# Reading an antibody interface with a plasmid stabilization protein

The target, a plasmid stabilization protein from Candidatus Giovannonibacteria (possibly one domain of it): MAEIFIRPRATDGFKSAGKEEQQKIKAAIEVLRNGKLPAHTKKLSGTTSGYRIRVGKWRILFVLWRGEIDIVDIFIKKAKMITKNYSIIK

The starting antibody Fv: VH: QVQLQESGPGLVKPSETLSLTCTVSGGSISSENVEWGWIRQPPGKGLEWIGSIYGDGESYYNPSLKSRVTISVDTSKNQFSLKMNSMTAADTAVYYCARRRWILKRRGGYIEIKFEYYWGQGTLVTVSS VL: QSALTQPPSVSGAPGQRVAISCTGSSANFGFFGTVHWYQQLPRTAPKLLIYGNNNRRSGVPDRFSGSQSGTSASLVITGLQPEDEADYFCQSRSQSSYARVFGTGTKVTVL

Folding the sequences together gives this model.
Amino acid sequence: MAEIFIRPRATDGFKSAGKEEQQKIKAAIEVLRNGKLPAHTKKLSGTTSGYRIRVGKWRILFVLWRGEIDIVDIFIKKAKMITKNYSIIK
Amino acid sequence: QVQLQESGPGLVKPSETLSLTCTVSGGSISSENVEWGWIRQPPGKGLEWIGSIYGDGESYYNPSLKSRVTISVDTSKNQFSLKMNSMTAADTAVYYCARRRWILKRRGGYIEIKFEYYWGQGTLVTVSS
Amino acid sequence: QSALTQPPSVSGAPGQRVAISCTGSSANFGFFGTVHWYQQLPRTAPKLLIYGNNNRRSGVPDRFSGSQSGTSASLVITGLQPEDEADYFCQSRSQSSYARVFGTGTKVTVL
């Protein structure tokens, strides 16, 4: 039963998904809201509390921060992934 | 069992500074993974969040009040405090302190997050000449 | 940070259903916003009733339920009882400032 905050970048990514994909992304995030990690969740290298969920081609980046779940980004994985530097991922 | 108690003056003159203290009993204010908050309610009106301070000392304020509010922690007295400058009649309200604590448990491949949430009884502050 | 909008009052006879709306902006709710509901009995501090949109706090009767969709949330009381007469507040968070934002409050009257 965690509070979820979604950042503008993640909101934009979510809006770009089709309805069926949005439902799957929502389902994964509801697992987080209930205080558990979804299937296919991995910790991000070089971060204290950053995580990535895989939902088909989509990736959900979140951080555990002060008892909250901050959804930082929602995007389609590309052939080359650029390392992202998120200043509050610690 | 954790309990919260507000204390401070019931009457403040216009333009003066309000100082309130919340005393924590049955637990340590130095606890990790905690948010200490202040909320107010004018008589017959709704609730307004004033601000919060976290266990690591970082604070966040209601943008409409930010310029005149400070929240601080005194670990030696197991207390946290609200200071609000430039009081007016519109600031007359019941002031509540509150505690939100989270517990992060890691077991195998799972992480669980749980919350405890408590309010004090409230203290009425009247701003009047 | 505008308050969340609630109707000022709703009423019902014992046994009836009442619903309390809580409406905000996309900045308060977004697609994944979290809404809590508080019950405030006269001359008492508010008490958490529903958290995380639809989870009842321990000891809260089944007749209380919550939901959230889009920029709106709802608290429903079925089988209305005289002890349910109270003020009810929703609360969410601003996504721009992390501020906790309360609703304007709804008085429930049991006829």

H: and L: mark the binder's heavy and light chains, and unprefixed residues belong to the target. Numbering is sequential along each chain. All structures and verdicts on binding here come from computation, not experiment.

At the start, CDR-H2 surrounds the loop residue R66, while CDR-H3 reaches from M1 and A2 to L37 and L64. CDR-L1 covers a hydrophobic patch formed by I6 on a strand and F14 and I29 on helices, with R33 nearby. CDR-L3 meets F5 and the acidic E3 and E68. Each step is compared with the baseline, the best design so far.

## Step 1: L:G33->D / L:R93->D / L:Q95->R

This variant is far inferior by the score and is dropped. Previously, the backbone of L:G33 in CDR-L1 bonded to R33, while in CDR-L3, L:R93 paired with E3 and E68 and L:Q95 packed on F5. Placing aspartate beside two glutamates plausibly causes repulsion, but there is no reliable pose to check.

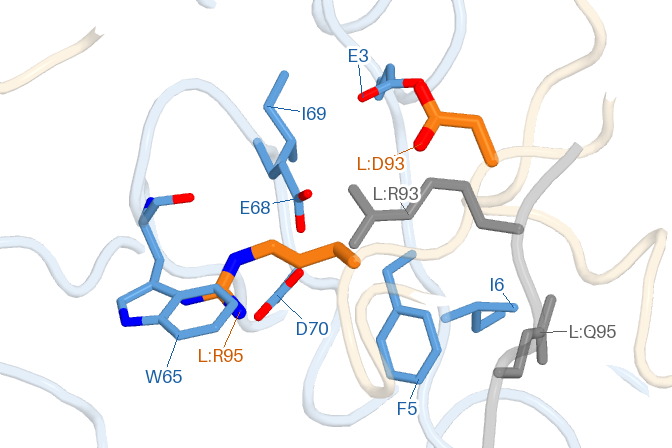
L:Q95->R and L:R93->D overlaid on the earlier pose near E3, F5 and E68, with old side chains gray, new ones orange and target residues blue. Throughout, dashed lines are the polar contacts of just the one model drawn; the discussion ignores those that don't recur across predictions.

## Step 2: H:F115->Y / L:F31->Y

The score rates this pair superior, and it becomes the baseline. In CDR-H3, H:F115 packed on M1, A2 and G67. Tyrosine packs on A2 and E3 and hydrogen-bonds to the backbones of E3 and G67, suggesting that its hydroxyl ties two target loops to the binder. L:Y31 keeps F14 and K15 but loses T11. Neither substitution is tested alone.

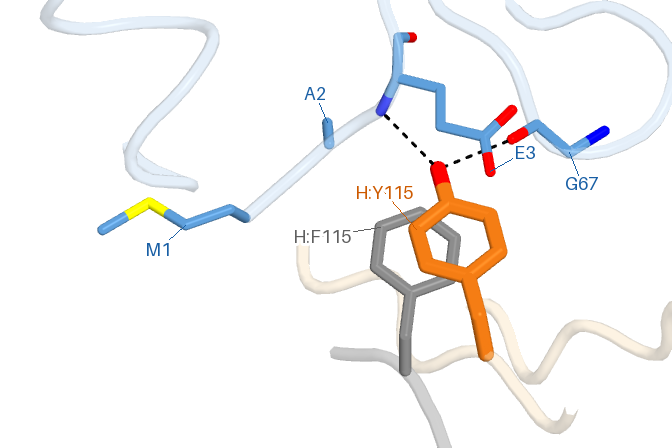
H:F115->Y beside M1, A2, E3 and G67.

## Step 3: H:Y54->R / H:Y110->G

The result is far inferior by the score. H:Y54 in CDR-H2 packed on R66; arginine still does, but brings like charges together. In CDR-H3, glycine gives up the packing of H:Y110 on K36 and may loosen the loop. Either could contribute.

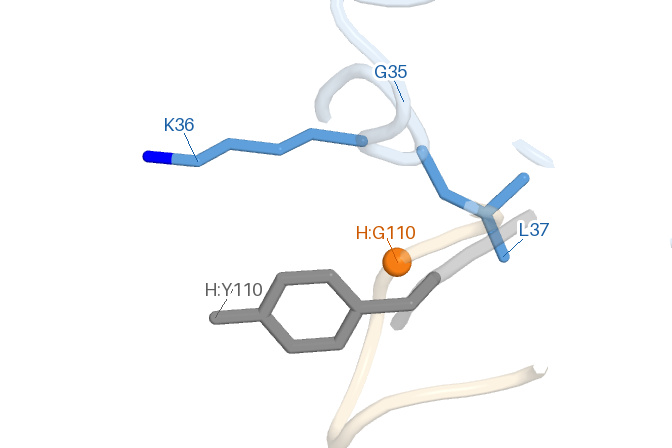
H:Y110->G next to G35, K36 and L37.

## Step 4: H:W102->L / H:Y110->P

These CDR-H3 substitutions prove inferior by the score. The pose shifts, and leucine contacts L64 and G67 through I69 where tryptophan covered R66 and G67. Proline loses K36, and neighboring H:G109 and H:I111 lose their backbone bonds to L37 and G35. H:I113 picks up G35, but proline's constrained backbone may disturb the original pairing.

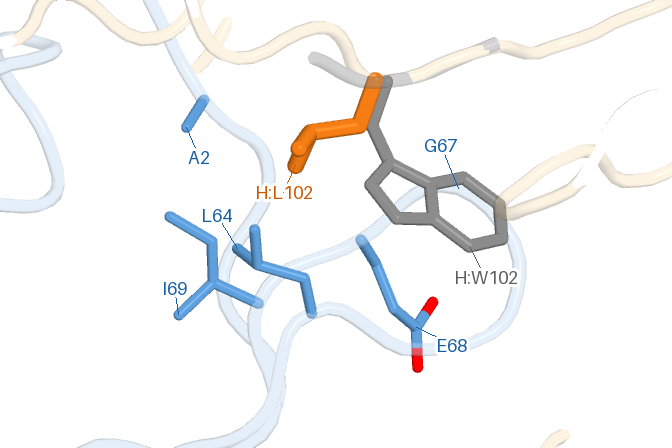
H:W102->L near L64, G67, E68 and I69, with the old binder overlaid on the new pose.

## Step 5: H:K105->R / H:Y115->F / L:T34->S

By the score, this trio is inferior. H:105 in CDR-H3 has no lasting contact with either side chain. Without its hydroxyl, H:115 loses both backbone bonds and its packing, supporting the reading of step 2. In CDR-L1, serine only grazes the target where threonine packed on E3 and bonded to the I4 backbone.

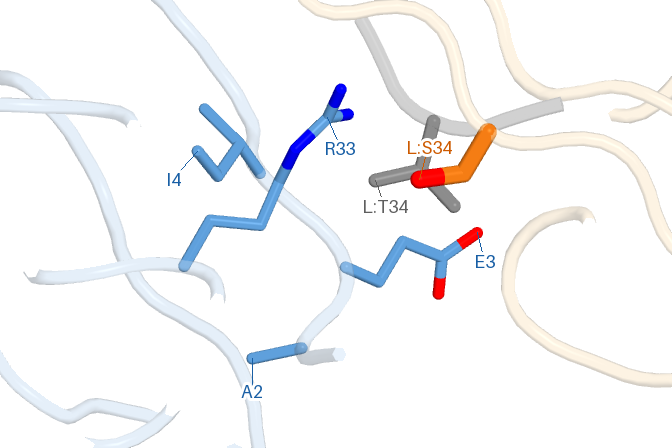
L:T34->S beside A2, E3, I4 and R33.

## Step 6: H:Y60->F / H:L104->F / H:Y115->V

The baseline stays, as this variant is inferior by the score. In CDR-H2, H:F60 lacks the hydroxyl to bond with R66 and loses most contact with W65. H:F104 in CDR-H3 keeps L64 and adds G67, but H:V115 merely brushes M1. The lost tyrosine contacts probably outweigh the added packing.

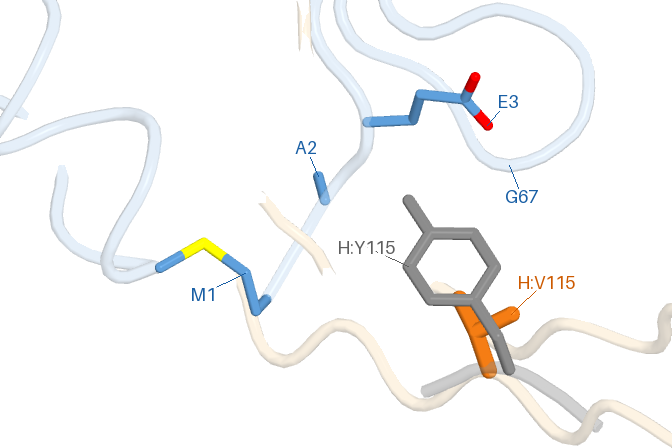
H:Y115->V near M1, A2, E3 and G67.

## Step 7: H:E58->S / H:I111->P

The score marks this pair inferior. In CDR-H2, serine reduces a salt bridge with R66 to a hydrogen bond. In CDR-H3, H:I111 packed on L37, F62 and L64 and bonded to the G35 backbone. Proline, which has no amide hydrogen to donate, retains only L64. The bond between H:G109 and L37 also disappears.

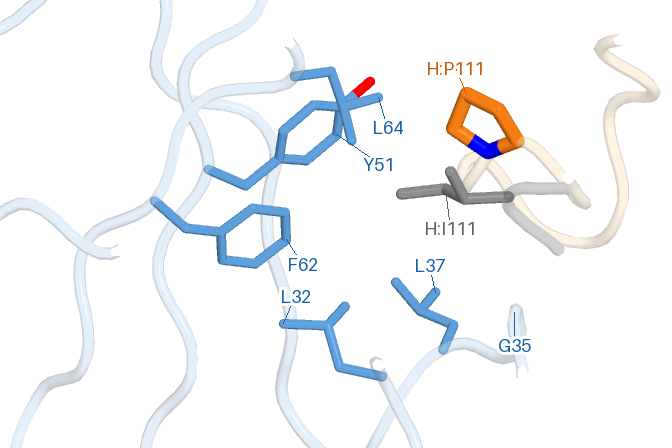
H:I111->P among G35, L37, F62 and L64.

## Step 8: H:Y117->D / L:Q95->G

This design comes out inferior by the score. H:Y117 in CDR-H3 hydrogen-bonded to E3, whereas the shorter, negative aspartate makes no stable contact. L:Q95 packed on F5 and P8 and bonded to T11 and the I6 backbone; glycine has no side chain to do this work.

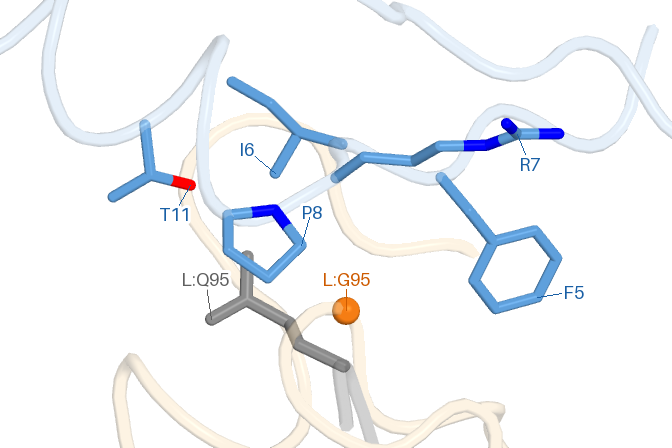
L:Q95->G beside F5, I6, P8 and T11.

## Step 9: H:Y117->T / L:R93->Y

Here the score is far inferior. Threonine loses the bond to E3. L:Y93 still packs on F5 and bonds to E3, but cannot keep arginine's salt bridge with E68. L:R100 takes up E68, yet the acidic H:E35 now lies close to it too, so charge balance may be the problem.

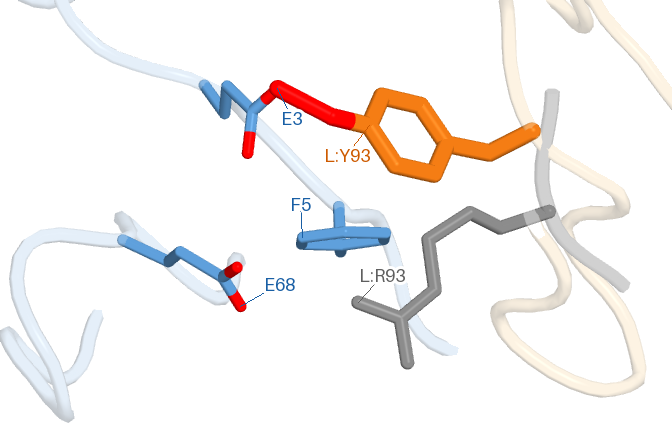
L:R93->Y near E3, F5 and E68.

## Step 10: H:Y117->D / L:T34->S / L:Q95->R

The combination is inferior by the score. H:D117 again loses E3. This time L:S34 keeps its contacts with E3 and I4, so serine can fit here. L:R95 packs on F5 and P8 but lacks glutamine's bonds to I6 and T11, suggesting that bulk alone is not enough.

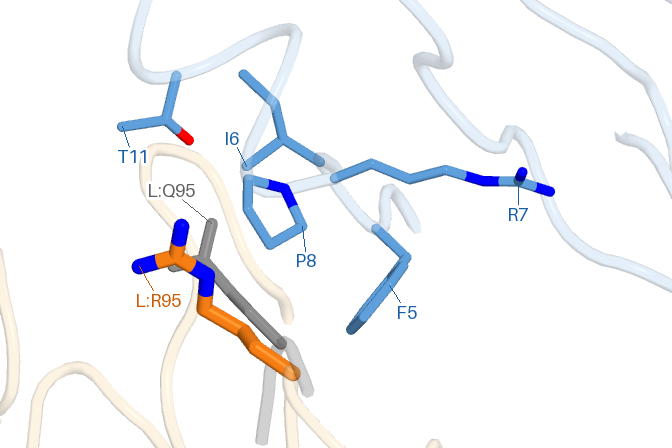
L:Q95->R beside F5, I6, P8 and T11.

## Step 11: L:F32->M / L:Y98->P

Superior by the score, this pair is carried forward. In CDR-L1, flexible methionine preserves phenylalanine's packing on I6, F14, K26 and I29 and its backbone bond to R33. In CDR-L3, proline keeps W65 but gives up F5. These contacts do not explain the gain, which may arise elsewhere: L:R93 adds a salt bridge with D70, L:T34 bonds to R33, and H:I111 reaches Y51.

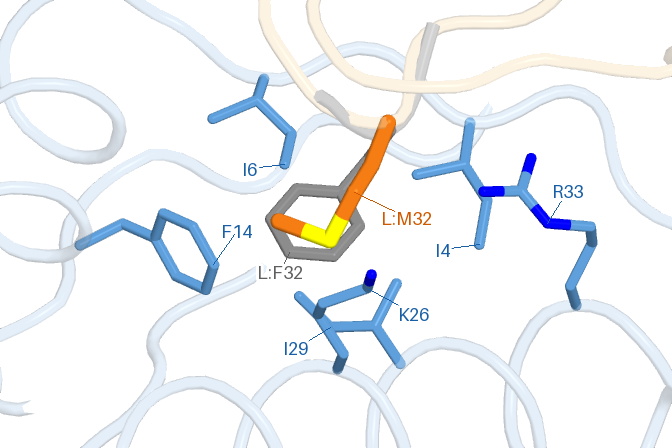
L:F32->M against I6, F14, K26 and I29.

## Step 12: H:R100->G / L:S96->N

The variant is far inferior by the score. H:R100 in CDR-H3 formed salt bridges with E3 and E68 and bonded to the backbones of R66 and G67. Glycine loses all four, and the pose changes. L:96 in CDR-L3 has little contact before or after, making the arginine the likelier cause.

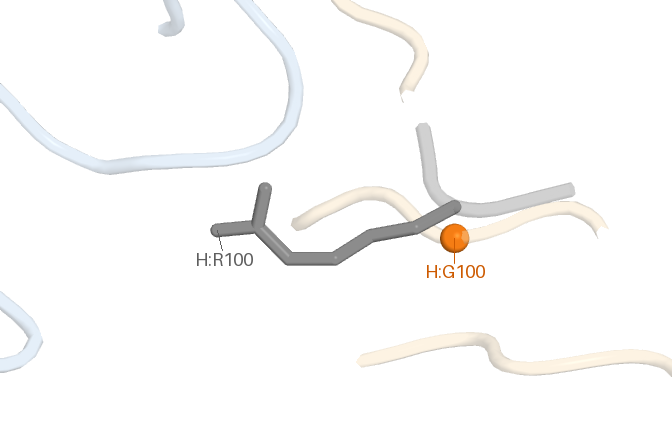
H:R100->G with the old binder overlaid on the new pose and no target residue close enough to draw.

## Step 13: H:Y54->V / H:Y115->P

Against the baseline, this pair is inferior by the score. Valine still packs on R66, whose salt bridge passes from H:D56 to H:E35. H:P115 touches E3 but, like phenylalanine and valine before it, lacks tyrosine's two hydrogen bonds.

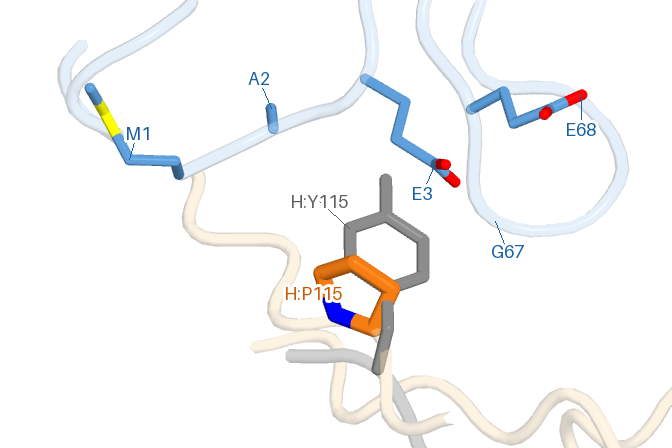
H:Y115->P near A2, E3 and G67.

## Step 14: L:N54->K / L:R93->Y

The score judges this design far inferior. Lysine in CDR-L2 packs on M1, which asparagine only skimmed. L:Y93 bonds to E3 and E68 but forfeits the salt bridges with E68 and D70. Every variant that removes this arginine fares badly, hinting that its charge matters, although none isolates it.

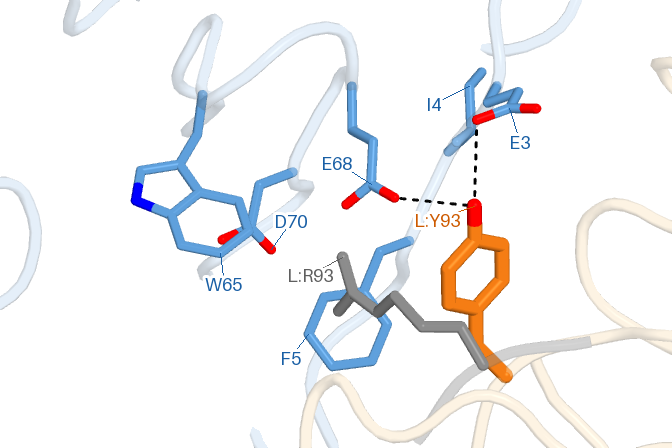
L:R93->Y among E3, F5, E68 and D70.

## Step 15: L:F29->W / L:G33->D / L:G52->I

This trio is superior by the score and is kept. All three positions had little or no contact. In CDR-L1, L:W29 now packs on I6, F14, I29 and I74 and bonds through its backbone to T11, while L:D33 packs on I4 and I6 and forms a salt bridge with R33. L:I52 in CDR-L2 covers M1 through E3. The credit cannot be divided, but L:D33 also appeared in step 1: a poor combination need not condemn each of its members.

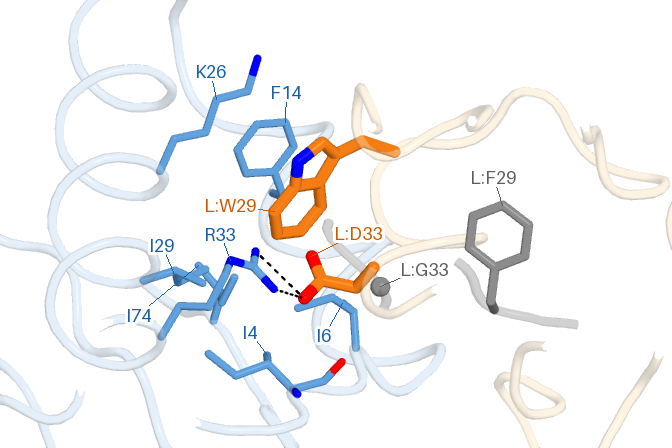
L:G33->D and L:F29->W beside I6, F14, I29, R33 and I74.

## What this target wants

The best design combines steps 2, 11 and 15. It is far superior to the start by the score, with a confidently predicted interface.

Its sequence: VH: QVQLQESGPGLVKPSETLSLTCTVSGGSISSENVEWGWIRQPPGKGLEWIGSIYGDGESYYNPSLKSRVTISVDTSKNQFSLKMNSMTAADTAVYYCARRRWILKRRGGYIEIKYEYYWGQGTLVTVSS VL: QSALTQPPSVSGAPGQRVAISCTGSSANWGYMDTVHWYQQLPRTAPKLLIYINNNRRSGVPDRFSGSQSGTSASLVITGLQPEDEADYFCQSRSQSSPARVFGTGTKVTVL

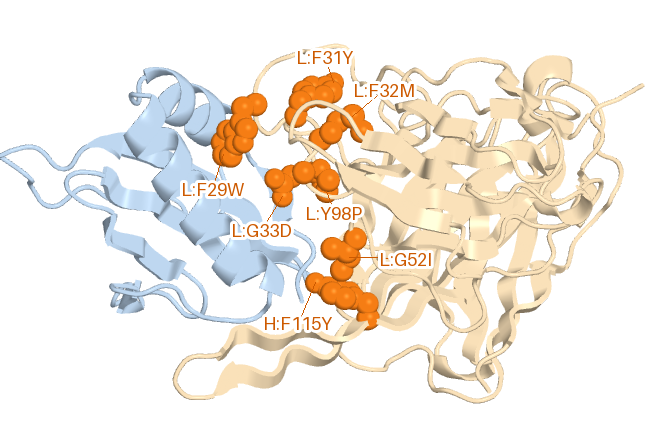
The whole final complex, with the target pale blue, the binder pale orange and side chains that differ from the start as orange spheres.

The predictions favor a large hydrophobic side chain on the I6, F14 and I29 patch. L:W29 fills that role, and L:M32 is no longer among the main contacts. They also favor isoleucine at H:111 against L37, F62 and L64, and at L:52 against the N terminus.

The favored charges complement the target: arginines at H:100 and L:93 face E3, E68 and D70, acids at H:56 and H:58 face R66, and L:D33 faces R33. Hydrogen bonds come from tyrosines at H:115 and H:117 around E3 and glutamine at L:95 beside I6 and T11.

The same predictions, all drawn from combined substitutions, argue against removing those arginines or hydrogen-bonding groups, adding positive charge beside R66, or placing glycine at H:110 or proline at H:110 or H:111, where CDR-H3 pairs with the target's backbone.